Researcher: The target is a DUF3224 domain-containing protein from Pseudoalteromonas.

Target sequence: MKLAGIFQVIDWQESDVDLLDNETKITHAIVQQTYKGDLVGTSTVHYLLYYDKEGNAAFNGLEIFKHESNEESTLVIRHEGRFKDGIASSNFSIINCEYNQDMIGKTGSFKSIEGQKSTYLIE

Starting minibinder: QESRVAGWTFPELQRERASLKRQLRAFRRLRRRLKREGIDGVALRFVELHIEQTEQDLRETEEEMRRAQ

Structure prediction before any mutation:
């Protein structure tokens, strides 16, 4: 069974954690998102991002998604991602699901390609 | 020509247009804040893509409204 749809970033707060030099840094981001499609709801993501001097990034994060219909129906998602040549992508896994234990361990991905919607796929 | 809103009723199109305009204003406000705060990496890329997508959805919705008149 596959779950697919789109997500939108509706808020992003980001602060420096470590200024390694004036061209590289580690940051922490707090991100608010909405989901449509097979998942309908909102999420908060905490990312830790390493930016290199070219502006590419490696990041990881933890996300809590809450269904619109029942906010106690949650997913906890672990991300491992990259930002390269203007494309953000992540491979992620579901590490907890309050309403369906069979979701735990499922994996998914997203990719932000110019000209395309921000889609997710979980399988 | 597979419009996302092809075959939608005029009232549905009106509601979608209003929703898209609200989304577009919100994304544009977010972009302004990010630029003001000097946040220009992954965040700005997502928000600019969302603006582009919302603008395209709005154009398609408005075009379908014209066909439905």
């Amino acid at each position: 069974m596959k779950l697919a749809g789109i997500f939108q970033v509706i808020d992003w707060q980001e602060s420096d954690v470590d200024l390694l030099d004036n061209e590289t840094k580690i940051t922490h981001a707090i991100v608010q998102q909405t989901y449509k499609g097979d998942l309908v709801g909102t999420s908060t993501v905490h990312y830790l991002l390493y930016y290199d001097k070219e502006g590419n990034a490696a990041f990881n994060g933890l996300e809590i998604f809450k269904h619109e219909s029942n906010e106690e129906s949650t997913l906890v998602i672990r991300h491992e991602g990259r930002f390269k040549d203007g494309i953000a992508s992540s491979n992620f896994s579901i590490i907890n699901c309050e309403y369906n234990q069979d979701m735990i361990g499922k994996t998914g991905s997203f990719k932000s390609i110019e000209g395309q919607k921000s889609t997710y796929l979980i399988e | 020509q597979e419009s996302r809103v092809a075959g939608w009723t005029f009232p549905e199109l009106q509601r979608e247009r209003a929703s898209l305009k609200r989304q577009l204003r919100a994304f544009r406000r977010l972009r302004r804040r990010l630029k003001r705060e000097g946040i220009d990496g992954v965040a700005l890329r997502f928000v600019e893509l969302h603006i582009e997508q919302t603008e395209q959805d709005l154009r398609e919705t408005e075009e379908e409204m014209r066909r439905a008149q």

Modeller: All structures and binding outcomes here are computed predictions, not measurements.

Researcher: How does mutating the binder's Ala43 to Val and Gln53 to Tyr change affinity?

Modeller: It probably lowers it sharply. On helix 2, Ala43 rests against target Trp12, while Gln53 touches target Gln116 and Lys117, hydrogen-bonding to the former's backbone. The candidate has no reliable placement. Either larger side chain might crowd the interface.

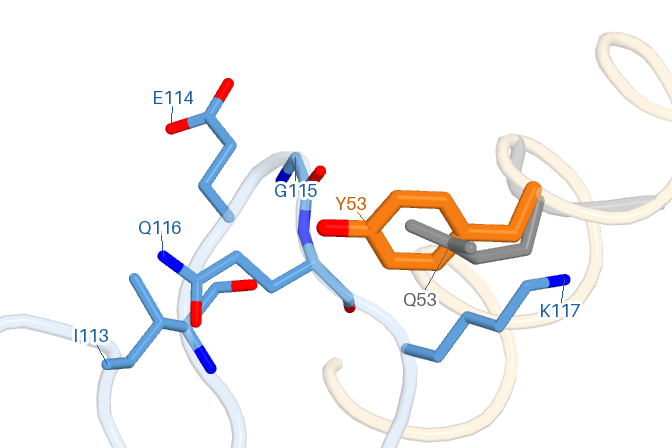
Gln53 to Tyr, overlaid on the starting pose near target Gln116 and Lys117, with the old side chain gray, the new orange and target residues blue. These views use one predicted model apiece and draw its polar contacts as dashes; only those that persist from model to model count as bonds in the text.

Researcher: Before I order His50 to Trp, does it hurt binding?

Modeller: Yes, predicted binding suffers badly. His50, on helix 2, lies against target Gln8 and Val9 and hydrogen-bonds to Val9's backbone. No convincing complex forms with tryptophan, which perhaps cannot reproduce that bond's geometry.

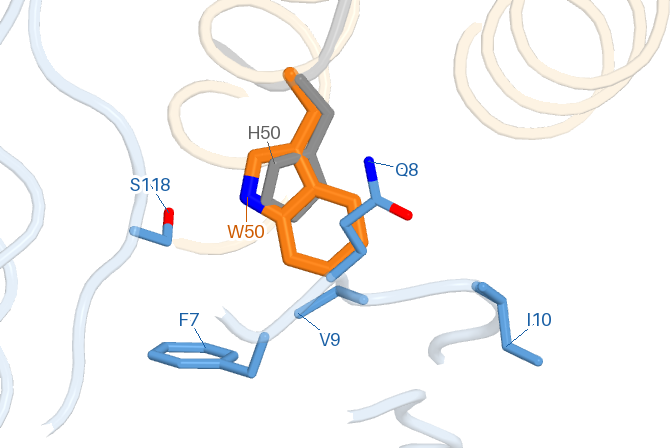
His50 to Trp, overlaid on the starting pose near target Gln8 and Val9.

Researcher: Is Glu52 to Arg likely to gain or lose affinity?

Modeller: Likely to gain a great deal. This helix 2 glutamate sits near target Glu114, and arginine forms a salt bridge there, plausibly turning repulsion into attraction. Binder Arg45 also gains a hydrogen bond to target Ser112's backbone, while Gln53 loses its own to Gln116. This candidate becomes the template for further mutations.

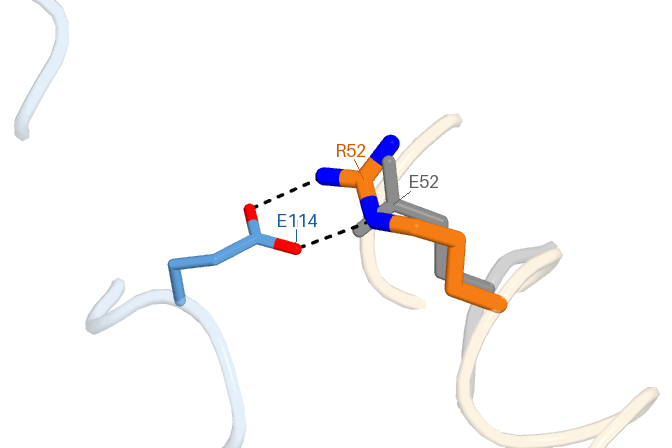
Glu52 to Arg beside target Glu114.

Researcher: What do Gln23 to Arg and His50 to Leu do to affinity?

Modeller: They probably lower it greatly. Gln23, on helix 1, only grazes target Gln8, and leucine cannot make His50's side-chain hydrogen bond. That loss is a plausible cause, but the mutations come together and the binder's placement is uncertain.

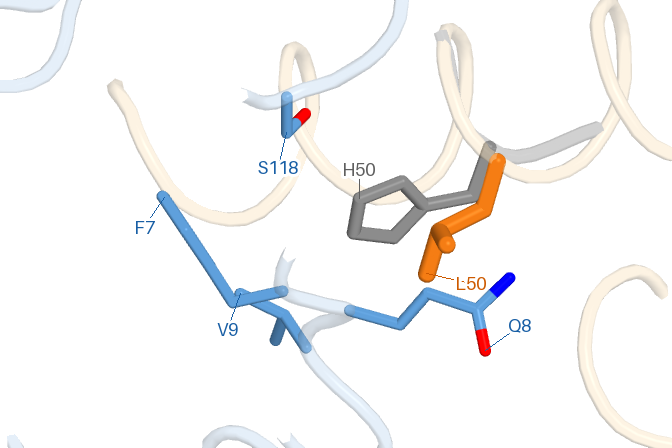
His50 to Leu, overlaid on the template pose near target Gln8 and Val9.

Researcher: Would Phe27 to His with Arg45 to Phe hurt binding?

Modeller: No, the pair is predicted to help. On helix 1, position 27 trades packing against target Gln8 for a hydrogen bond to Val9's backbone. On helix 2, Phe45 gives up arginine's hydrogen bonds and salt bridge to target Glu114, but keeps touching Phe83, Gly86 and Ser112 and adds Ala88. A ring may suit that largely nonpolar patch. Both mutations join the template.

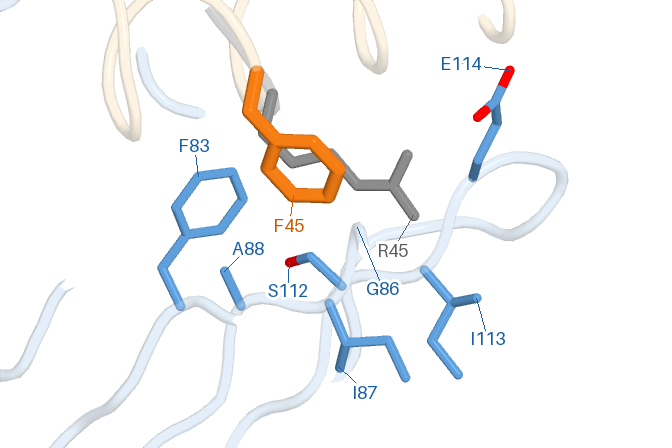
Arg45 to Phe among target Phe83, Gly86, Ala88 and Ser112.

Researcher: Assess the reversal, His27 to Phe.

Modeller: It is likely to lose much affinity. Phenylalanine cannot hydrogen-bond to target Val9, and no dependable pose emerges. Histidine therefore seems important alongside Phe45, though the contacts don't explain why Phe27 is tolerated alongside Arg45.

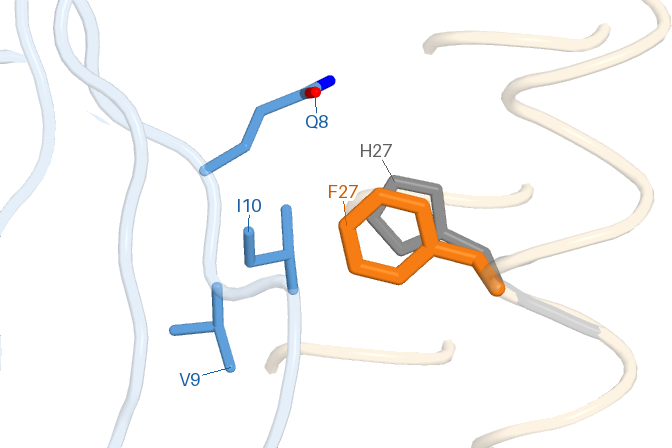
His27 to Phe, overlaid on the template pose near target Gln8 and Val9.

Researcher: How do Arg33 to Leu and Thr54 to Tyr change affinity?

Modeller: They probably lower it steeply. Arg33, on helix 1, forms a salt bridge with target Asp11 and a hydrogen bond to Trp12's backbone; leucine's side chain offers neither. Thr54, on helix 2, only brushes target Gln8. The complex becomes uncertain, and either mutation could contribute.

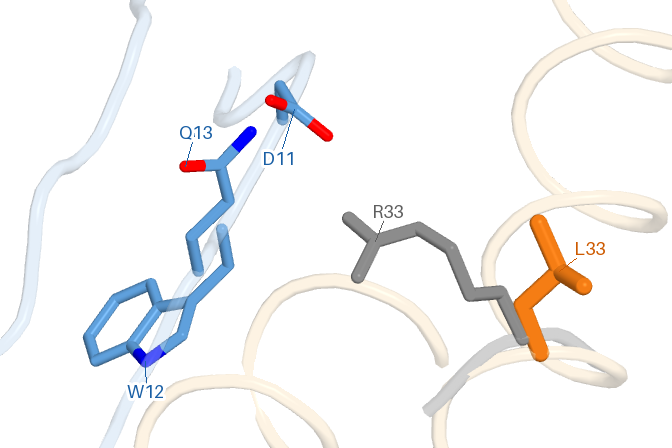
Arg33 to Leu, overlaid on the template pose near target Asp11 and Trp12.

Researcher: Before I order Leu30 to Tyr, does it hurt binding?

Modeller: Yes, severely, in the prediction. Leu30, on helix 1, packs against target Asp11. The candidate finds no clear binding position, perhaps because tyrosine's ring needs more room.

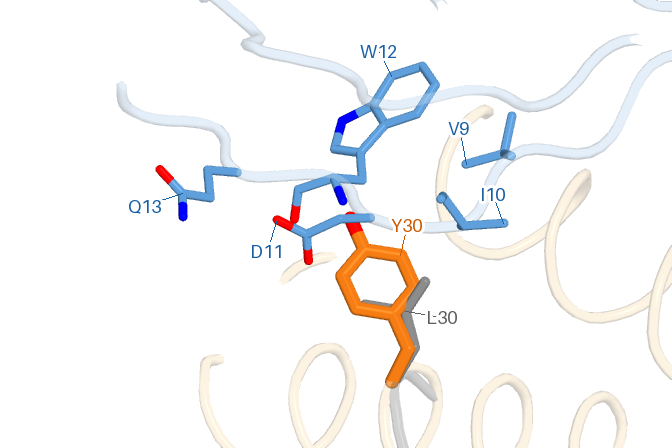
Leu30 to Tyr, overlaid on the template pose near target Ile10 and Asp11.

Researcher: Is Arg33 to Ala likely to gain or lose affinity?

Modeller: Likely to lose heavily. Alanine removes the group that bonds to target Asp11 and Trp12, leaving no trustworthy pose. As a lone mutation, it suggests that arginine's reach and charge matter here.

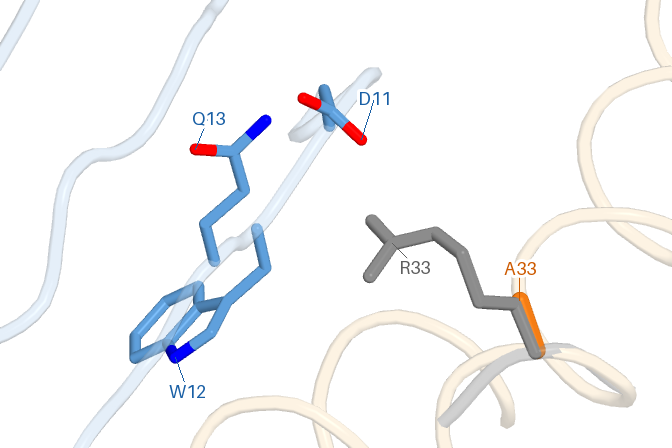
Arg33 to Ala, overlaid on the template pose near target Asp11 and Trp12.

Researcher: How does affinity respond to Leu30 to Met with Phe46 to Arg?

Modeller: It probably falls sharply. Leu30 touches target Asp11, while Phe46, on helix 2, nestles among target Phe7, Val9, Trp12, Ala88, Phe110 and Ser112. Burying a charge in that mostly hydrophobic pocket should be costly, though the pose is unresolved and methionine may contribute.

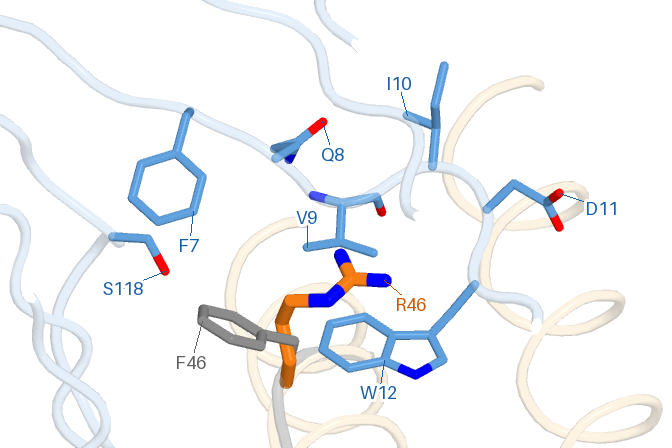
Phe46 to Arg, overlaid on the template pose near target Phe7, Val9 and Trp12.

Researcher: Do Val42 to Ser and His50 to Gln hurt binding?

Modeller: Yes, modelled binding suffers greatly. Val42, on helix 2, packs against target Trp12, Leu49, Tyr51 and Phe83, with a backbone hydrogen bond to Tyr51. The candidate cannot be placed reliably. Serine may be too small and polar, and glutamine may miss histidine's fit against target Val9.

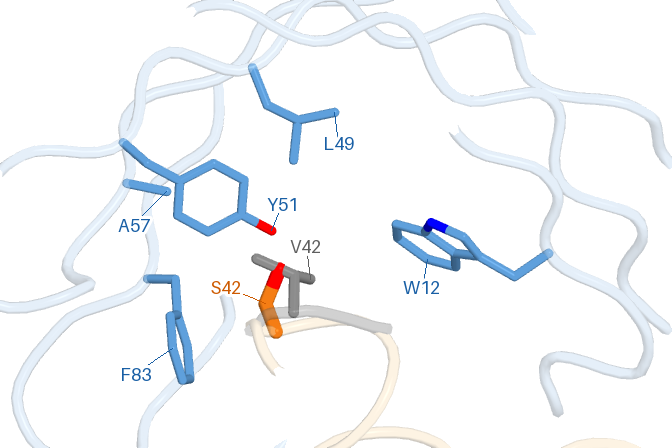
Val42 to Ser, overlaid on the template pose near target Trp12, Leu49, Tyr51 and Phe83.

Researcher: Assess His27 to Arg.

Modeller: A large loss of affinity is likely. His27 hydrogen-bonds to target Val9's backbone, whereas the arginine candidate has no settled pose. Arginine can donate hydrogen bonds too, so its length or charge may be the obstacle.

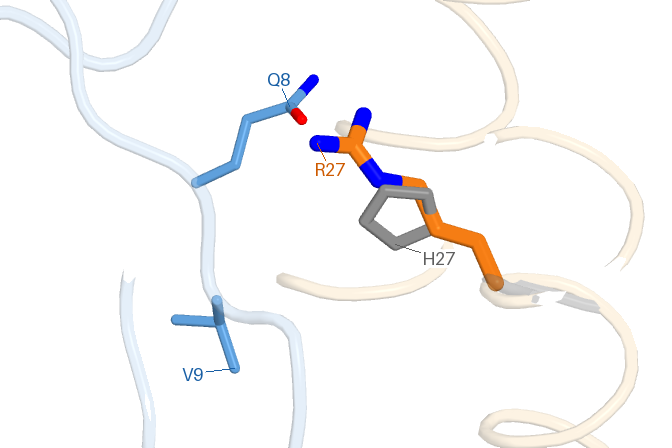
His27 to Arg, overlaid on the template pose near target Gln8 and Val9.

Researcher: How do Leu34 to Met and Phe46 to Met change affinity?

Modeller: They probably lower it greatly. Leu34, on helix 1, scarcely reaches target Trp12, while Phe46 fills the hydrophobic pocket. Flexible methionine may replace the ring poorly, but the arrangement is uncertain and neither mutation appears alone.

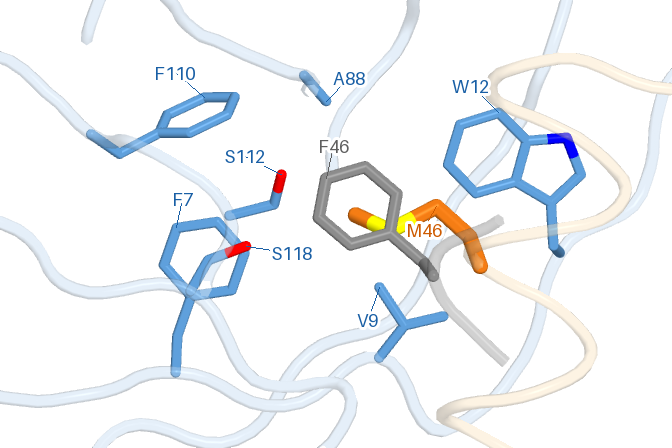
Phe46 to Met among target Phe7, Val9, Trp12 and Phe110.

Researcher: Before I order Phe45 to Leu with Leu49 to Phe, does the pair hurt binding?

Modeller: Yes, predicted binding drops steeply. Leu45 loses contact with target Ser112, which binder Phe49, a helical turn along, picks up while still touching Ile113 and Glu114. Binder Val42 also loses its backbone hydrogen bond to target Tyr51, so moving the ring may shift helix 2.

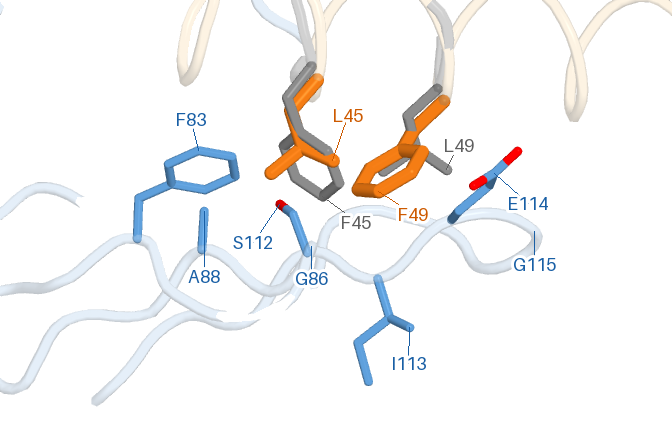
Phe45 to Leu and Leu49 to Phe near target Phe83, Ser112, Ile113 and Glu114.

Researcher: Is Gln23 to His with Asp57 to Ser likely to gain or lose affinity?

Modeller: Likely to lose. Position 23 gives up only a glancing contact with target Gln8, but position 57, on helix 2, loses its salt bridge to target Lys117, plausibly the greater cost. Binder Leu49 also leaves target Glu114.

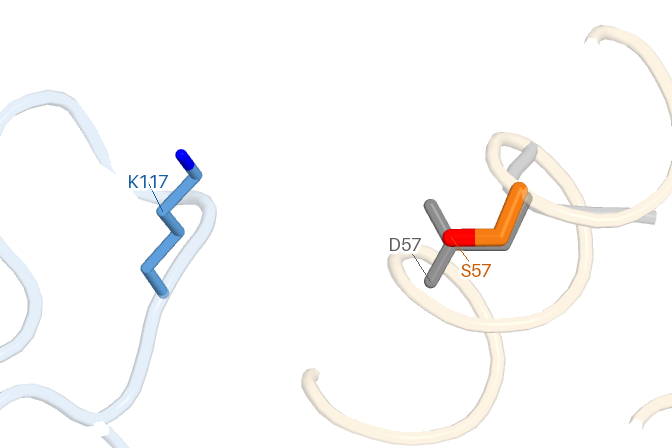
Asp57 to Ser beside target Lys117.

Researcher: How does Ala43 to Gly change affinity?

Modeller: It probably raises it. Glycine hardly touches target Trp12, and binder Leu34 now packs against that ring. Binder Gln53 gains contact with target Gln116 and a hydrogen bond to Gly115's backbone, while binder Leu49 leaves target Glu114. Glycine usually destabilizes helices, but removing the methyl may let this binder settle closer. The template takes on Gly43.

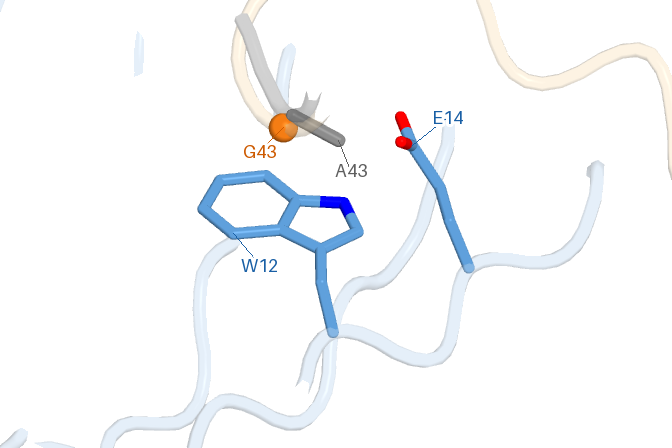
Ala43 to Gly near target Trp12 and Glu14.

Researcher: Would Gln53 to Thr hurt binding?

Modeller: No, it is predicted to be essentially neutral. Threonine still touches target Gln116 and Lys117 but loses the bond to Gly115. Binder His27 swaps its hydrogen bond for packing against target Gln8, and binder Leu49 regains target Glu114. These changes may offset each other, and the template keeps Gln53.

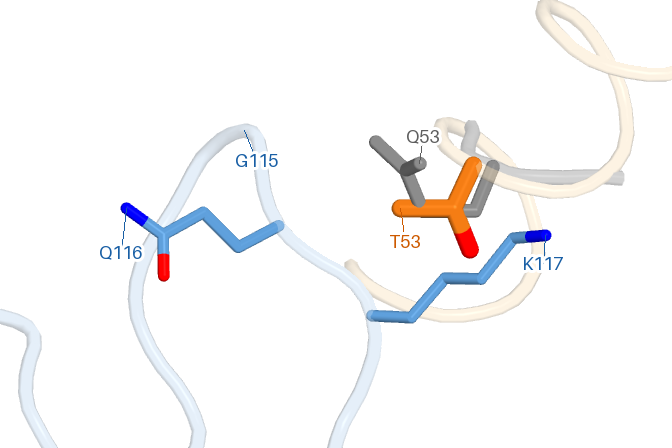
Gln53 to Thr near target Gly115, Gln116 and Lys117.

Researcher: Which candidate ranks best overall?

Modeller: The one combining Phe27 to His, Ala43 to Gly, Arg45 to Phe and Glu52 to Arg, predicted to bind far better than the start.

Its sequence: QESRVAGWTFPELQRERASLKRQLRAHRRLRRRLKREGIDGVGLFFVELHIRQTEQDLRETEEEMRRAQ

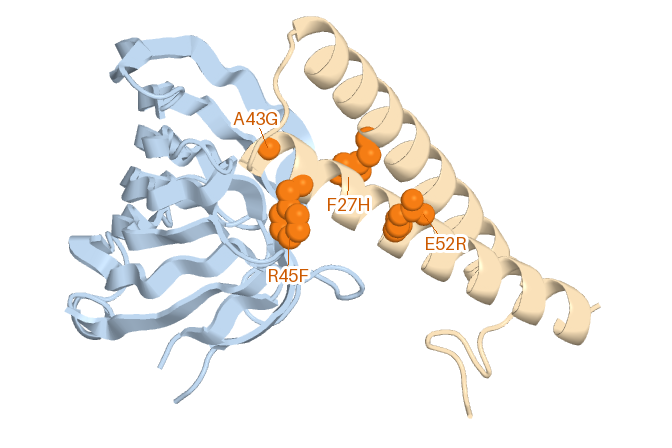
The whole final complex, with the target pale blue, the binder pale orange and side chains that differ from the start as orange spheres.

Researcher: What does this target want from a binder?

Modeller: The predictions favor a hydrophobic core on helix 2: Val42 against target Trp12 and Tyr51, Phe45 against target Phe83, and Phe46 in the pocket lined by Phe7, Val9 and Phe110.

Around it, they favor His27 and His50 facing target Val9's backbone, Arg33 paired with target Asp11, and Asp57 with target Lys117. Position 43 does best with glycine, and position 52 with arginine. Arg52's salt bridge is absent from the final model, so avoiding negative charge near target Glu114 may matter more.

They argue against bulky rings at 30 or 50 and against replacing either histidine or Arg33. Less certainly, since the evidence comes from paired mutations, they also disfavor valine at 43 and polar or charged side chains at 42 and 46.